# Designing a minibinder for a nuclear transport factor 2 family protein

Our target is a nuclear transport factor 2 family protein from Limnobacter.

Target sequence: MNNPNTAQDAGIRCEQLKAYFESLSRESVLNLGDFYASNVWFKDPFNEVNTLNEVRDIFLKMFDQVGEPRFVIGDMINQGDQLFMTWDFLFSIKGINKGKSMTCRGSSHLKFDANDKVVYHRDYWDTSEELYEKIPLVGGFMRWLKSRAA

Starting binder: SDEDEKELLSMTDELVDLEEDPDASDEAIKEKADEIIDFVKNMNDMKYVFIFMAYFEEKYEENQ

Backbone model:
């Protein structure tokens, strides 16, 4: 059972995390320990790690791999020591698509320890589903439209 | 690697060519899409997903 002010404290924690992730930069990744436990378990489709240093390295690699990476947090659903949030990840690739910003959608399940530090972080992002959504329906539909518009 | 990125871009070009071919079947398009998906999954690195998404959109917009 959380203390009587835990709901308000959880709300503040959520807003602080949202602000941190929405303003994330190569520099602010160095402050990840303000929000994450040193022994955090982190998993995404390509990584599974058990230390804060490894999580920091994953986020730094992201800044090396894409241009102007930015998160936009959507829904935040919290209960007790858990948070589920949806997000859009905005990015660009130098030299491709004129550097236009692209969007990848996902969600995160976070659990907090007794010190309000993230000790569990799992990103849900179905690589196959995202790629298939871009390819099959658009292609067939666009061919049909082009044949009708001529 | 740079070679792997080039291969991904080449596979994407082939997919776009199939989508623009009025004689191409939906099955041929799906087979090429499956090849790209398998390639990206085998690389096990998020950057290939991002590269594909950006390059495919560039090609799609060029054909609009």
């Amino acid at each position: 059972m959380n203390n009587p002010n835990t709901a308000q404290d959880a709300g503040i924690r959520c807003e602080q995390l949202k602000a941190y992730f929405e303003s994330l930069s190569r520099e602010s990744v160095l402050n990840l320990g303000d929000f994450y436990a040193s022994n955090v378990w982190f998993k995404d489709p390509f990584n599974e790690v058990n230390t804060l240093n490894e999580v920091r390295d994953i986020f730094l690699k992201m800044f090396d791999q894409v241009g102007e990476p930015r998160f936009v947090i959507g829904d935040m659903i919290n209960q007790g020591d858990q948070l589920f949030m949806t997000w859009d990840f905005l990015f660009s690739i130098k030299g491709i698509n004129k550097g236009k910003s692209m969007t990848c959608r996902g969600s995160s399940h976070l659990k907090f320890d007794a010190n309000d530090k993230v000790v569990y972080h799992r990103d849900y992002w179905d690589t196959s589903e995202e790629l298939y959504e871009k390819i099959p329906l658009v292609g067939g539909f666009m061919r049909w439209l082009k044949s009708r518009a001529a | 690697s740079d070679e792997d990125e080039k291969e991904l871009l080449s596979m994407t070009d082939e997919l776009v060519d199939l989508e623009e071919d009025p004689d191409a079947s939906d099955e041929a398009i799906k087979e090429k899409a499956d090849e790209i998906i398998d390639f990206v999954k085998n690389m096990n690195d998020m950057k290939y997903v991002f590269i594909f998404m950006a390059y495919f959109e560039e090609k799609y917009e060029e054909n609009q």

Every gain, loss or tie here, like every structure, is computed rather than measured.

## Helix 3 and the target's aromatic patch

We begin with a double mutant of the binder, M46W and F50K, which is predicted to bind far more weakly than the starting design, our template. There, M46 lies against the target's D44, F46 and W125, and F50 against its V66, F89, F91 and W125. The mutant cannot be placed reliably on the target. A charged lysine seems ill suited to that oily patch, and tryptophan may be too bulky, but we cannot divide the blame. We keep the template.

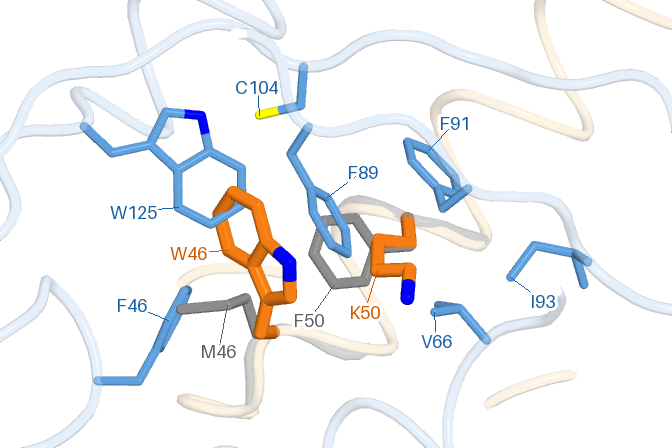
M46W and F50K laid onto the template's pose near target F46, F89, F91 and W125, with old side chains gray, new ones orange and target residues blue. Throughout, dashed lines are the polar contacts of just the one model drawn; the text follows the consensus of the predictions, so the two can differ.

## Helices 1 and 2

Now take E19I, in helix 1. It is predicted to improve binding. The glutamate lay against the target's G139, whereas the isoleucine rests on its P136. A hydrocarbon side chain probably suits the proline ring better than a charge suits this largely nonpolar stretch. Although binder A33 loses touch with target I135, this mutant becomes the template.

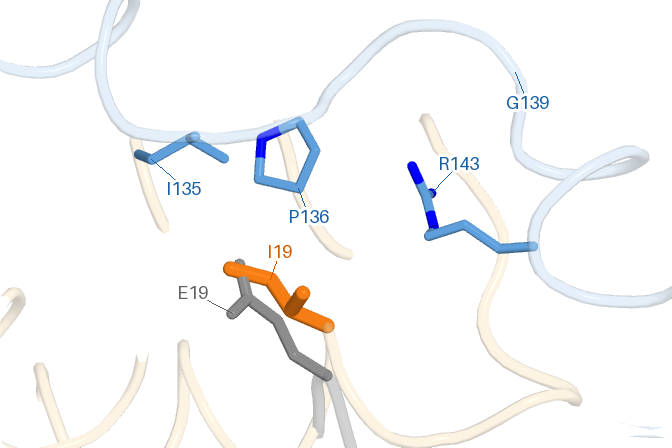
E19I beside target I135, P136, G139 and R143.

With I37V, in helix 2, predicted binding is essentially unchanged. Valine reaches the same target residues as isoleucine, S128, L131 and Y132, so the extra carbon appears dispensable. The template keeps I37.

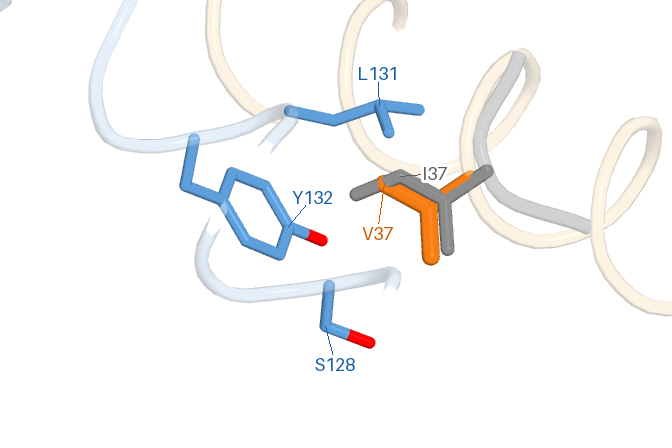
I37V with target S128, L131 and Y132.

Earlier in that helix, I29Y is predicted to impair binding. Isoleucine touches the target's L137; tyrosine instead lies against its I135 and G139 and hydrogen-bonds to their backbone. Meanwhile, binder I19 and Y60 both leave target P136, and binder F56 leaves target K134. Accommodating the ring may cost more than the new bonds return, and I29 stays.

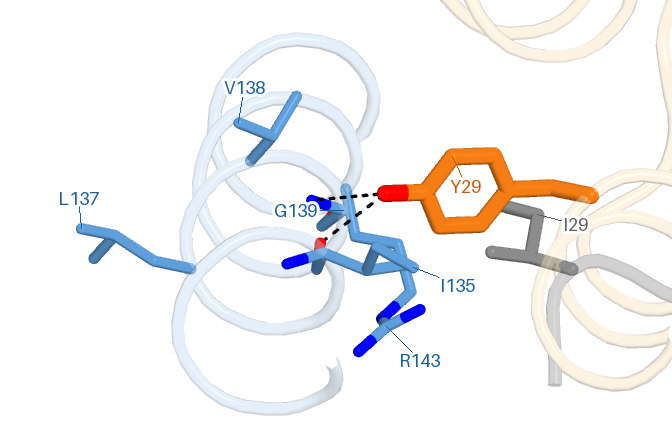
I29Y near target I135, L137, G139 and R143.

## Along helix 3 and its neighbours

The charge reversal E58K gives a mutant predicted to bind more weakly. Glutamate sits against the target's N97 and hydrogen-bonds to its backbone. Lysine, which cannot accept a hydrogen bond, moves to target I96. Binder E57 gains a salt bridge with target K100 but loses N97, so a looser hold on this loop is a plausible cause. We retain E58.

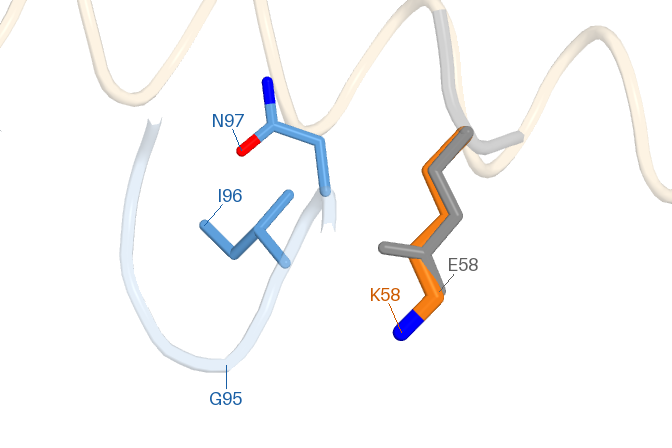
E58K beside target G95, I96 and N97.

Pairing E20K with M46P leaves predicted binding about where it was. Binder position 20 has no lasting contact with either side chain, and proline at 46 still meets the target's F46 and W125. Proline is often tolerated at the start of a helix, which is where this one sits. Elsewhere, binder E57 gains a hydrogen bond to target N97, while binder D26 loses its salt bridge with target R143. Neither mutation is carried forward.

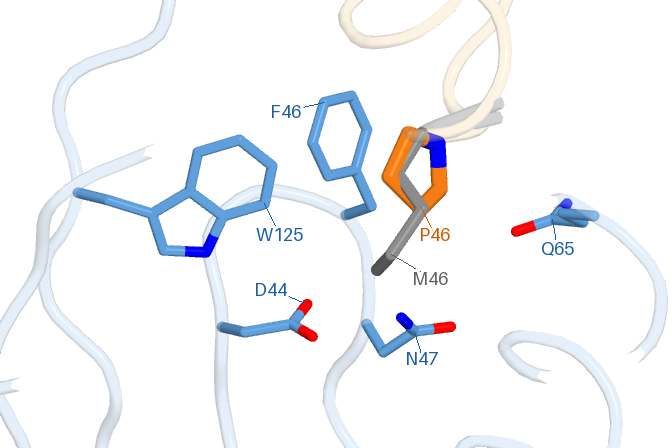
M46P near target D44, F46 and W125.

Next is V40L, in helix 2, which is predicted to impair binding severely. Valine only grazes the target's F46 and T127, and with leucine the model finds no convincing arrangement of the complex. Such light contact does not explain so large a loss. Perhaps the longer side chain crowds the interface or the binder's own helices. Valine remains.

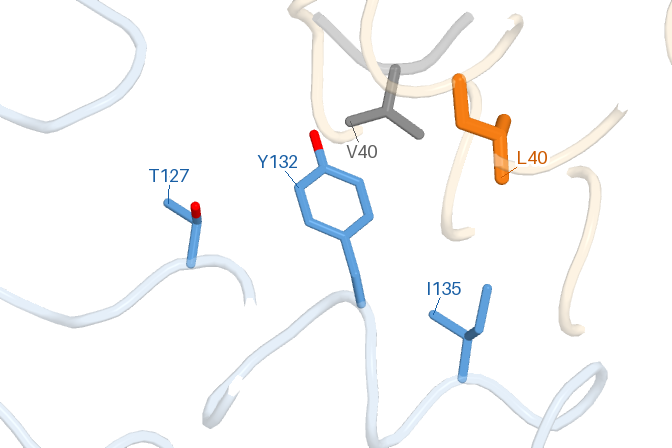
V40L with target T127, Y132 and I135.

Back in helix 3, the M53N mutant is predicted to bind much more weakly. Methionine reaches the target's F91, C104 and K134, while asparagine keeps only K134. A short, polar amide probably cannot fill the nonpolar space beside F91 and C104. Binder I51 also loses target I93, and a new salt bridge from binder E57 to target K134 does not make up the difference. We keep M53.

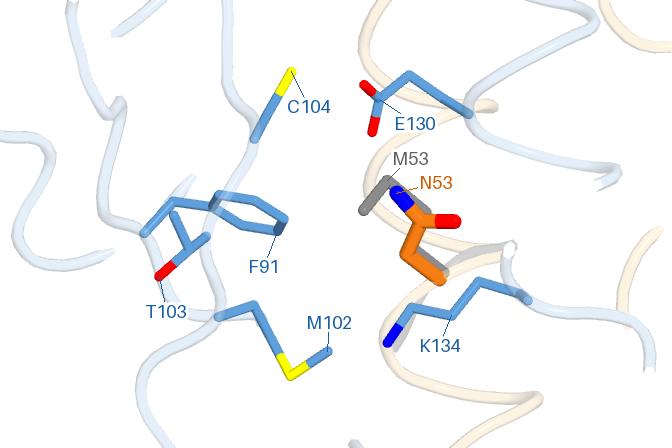
M53N near target F91, C104 and K134.

Together, L15F and E58D are predicted to impair binding. Locally, little changes: phenylalanine in helix 1 touches target I135 as leucine did, and aspartate preserves the hydrogen bond to the backbone of target N97. Farther away, binder I19 trades target P136 for M142, binder Y60 also loses P136, and binder I51 loses target I93. This suggests a shift in how the binder sits, which either mutation could cause. Both are dropped.

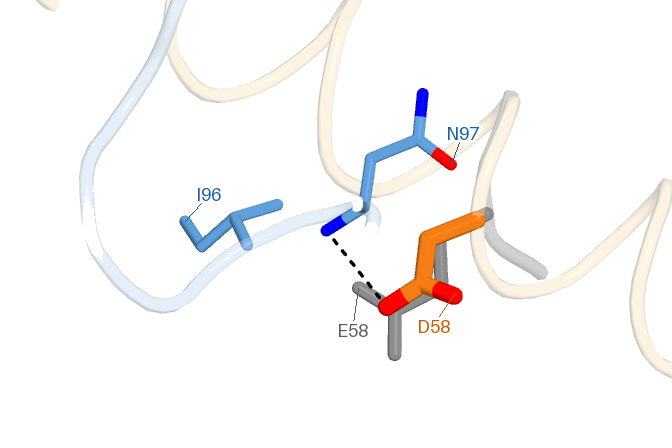
E58D beside target I96 and N97.

Another pair, P22K and F52L, is predicted to weaken binding sharply. In the template, P22 lies in a binder loop with no steady hold on the target, and F52 presses against target L131. The mutant has no dependable bound structure. Removing the proline could loosen the loop, or leucine could fit poorly at 52; this pair cannot tell us which. The template stands.

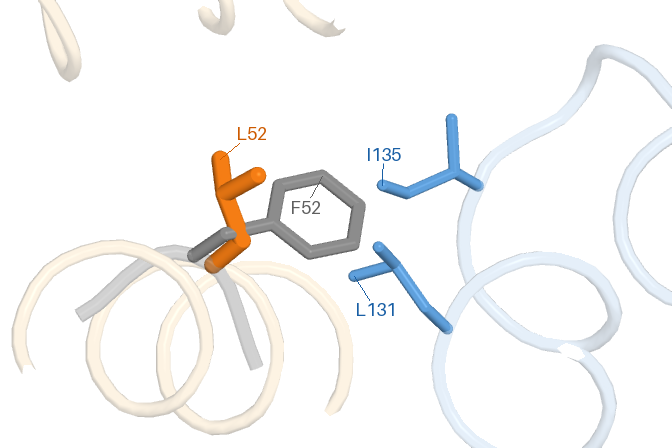
F52L with target L131 and I135.

## Binder positions 56 and 57

For E57L, the prediction is much weaker binding. Glutamate contacts the target's N97 and M102, and leucine keeps only M102. Binder I19 and I51 also lose their target partners, P136 and I93. With target N97 and K100 close by, a side chain with no polar group may be a poor match, and we leave it behind.

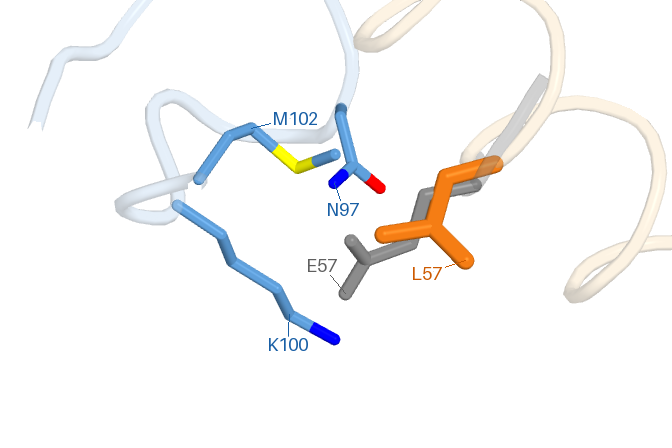
E57L near target N97, K100 and M102.

At the same position, E57R makes no appreciable difference to predicted binding. Arginine touches target N97 and M102 just as glutamate does. A negative charge is therefore not essential, and polarity may be what the leucine lacked. The template keeps glutamate.

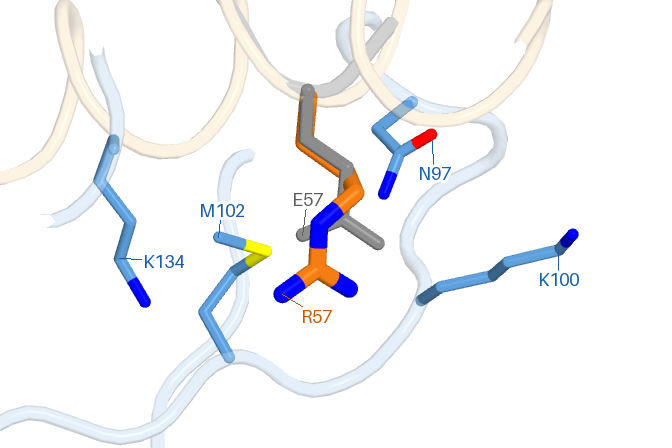
E57R among target N97, K100, M102 and K134.

One residue back, F56L is predicted to bind more weakly. Both side chains contact the target's K134 and I135, so the partners alone offer no explanation. The broad ring may simply cover them better than leucine can. F56 stays.

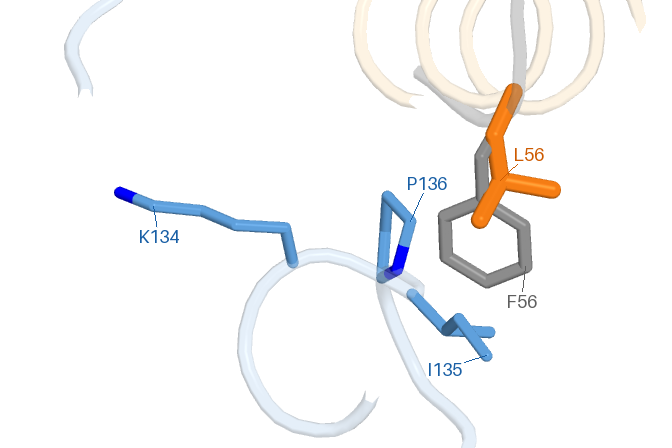
F56L beside target K134, I135 and P136.

Shortening the acid at 57, with E57D, is predicted to improve binding. Where glutamate merely rested against target N97 and M102, aspartate hydrogen-bonds to N97 and forms a salt bridge with target K100, while still touching M102. The backbone of binder A54 gains a hydrogen bond to N97 too. The shorter side chain seems to put its charge where this loop can use it. This is our new template.

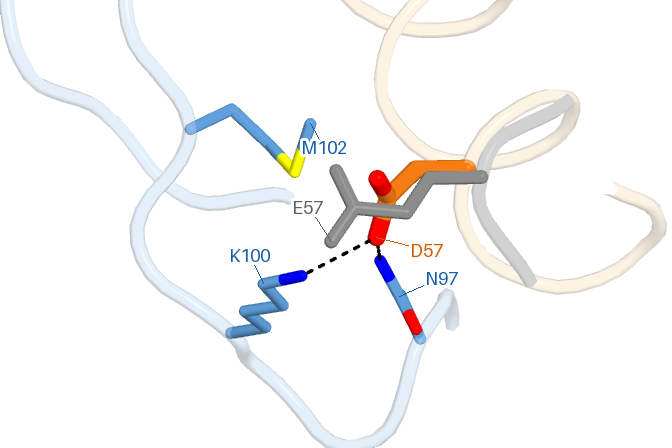
E57D with target N97, K100 and M102.

## Around target L131 and R143

The double mutant E20F and F52M is predicted to bind more tightly. Position 20 again makes no persistent contact, and methionine at 52 meets target L131 as phenylalanine did. Around it, binder L15 and I36 now reach L131 and binder M53 reaches target E130, although binder E62 gives up a salt bridge with target K100. Flexible methionine may let its neighbours settle closer, but F20 could contribute indirectly, and neither mutation is tested alone. Both enter the template.

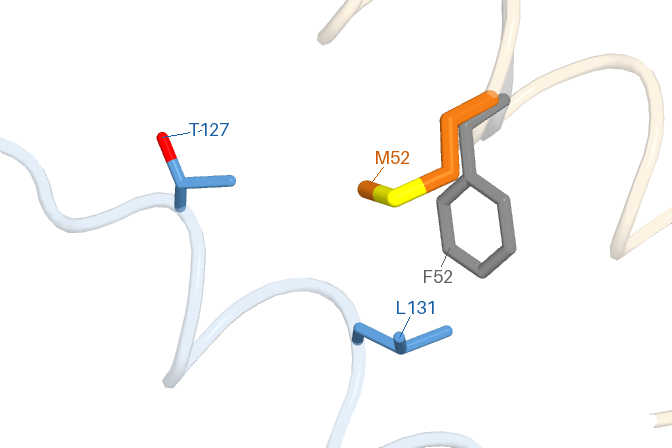
F52M beside target T127 and L131.

On this template we revisit I29Y, and it is predicted to impair binding. Isoleucine here only brushes target I135. Tyrosine lies against the target's G139 and R143 and hydrogen-bonds to R143, yet binder Y60 once more loses target P136. That loss accompanies tyrosine in both backgrounds, suggesting that the ring disturbs the fit nearby. We keep isoleucine.

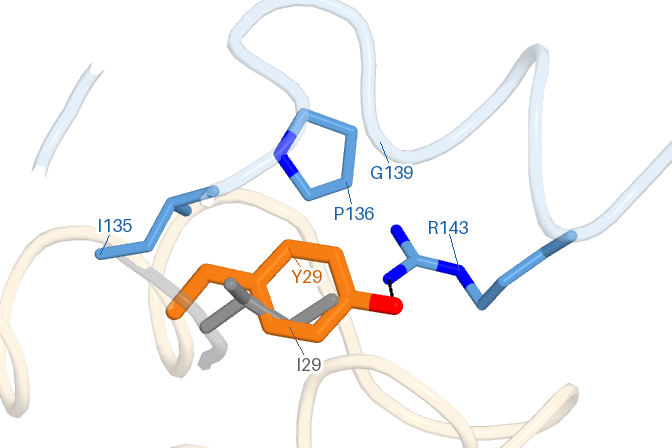
I29Y near target I135, P136, G139 and R143.

## The interface as a whole

The best design carries E19I, E20F, F52M and E57D. It is predicted to bind far more tightly than the starting design, with a confidently modelled interface.

Final binder: SDEDEKELLSMTDELVDLIFDPDASDEAIKEKADEIIDFVKNMNDMKYVFIMMAYFDEKYEENQ

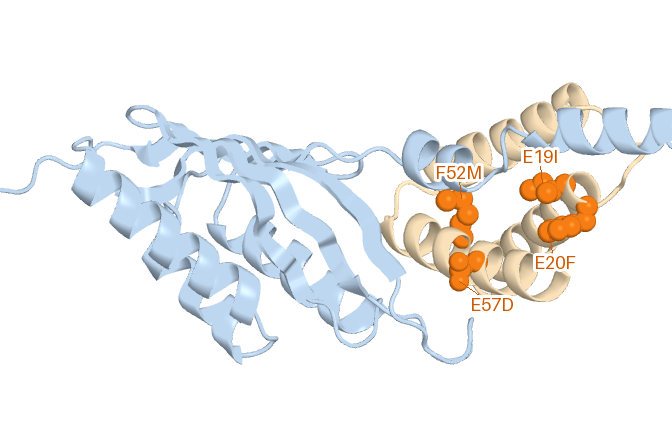
The final complex, with the target pale blue, the binder pale orange and side chains that differ from the start as orange spheres.

So what does this target want? The predictions favor a nonpolar face on binder helix 3: M46 and V49 against target F46 and W125, F50 against target V66, F89 and F91, and a long, nonpolar M53 reaching target F91 and C104. Position 46 also tolerates proline, at least alongside E20K.

Around the target's L131 to P136, they favor hydrophobic side chains of the right size. That means isoleucine at binder position 19, isoleucine or valine at 37, valine at 40 and phenylalanine over leucine at 56. Methionine at 52 does well in the company of F20. Binder Y60 rests on target P136, a contact that several weaker mutants lose.

At the target's N97 and K100, the predictions favor polar partners, with aspartate at binder position 57 and glutamate at 58. Binder D26, D34 and D45 supply further polar links to target R143, Y132 and K61, respectively, though none is varied here.

What the predictions discourage in the binder is extra bulk at 29 or 40, a short polar residue at 53, leucine at 57 and lysine at 58. The pairs M46W with F50K, L15F with E58D, and P22K with F52L are also best avoided. And a new hydrogen bond or salt bridge is no guarantee of tighter predicted binding when packing elsewhere is lost.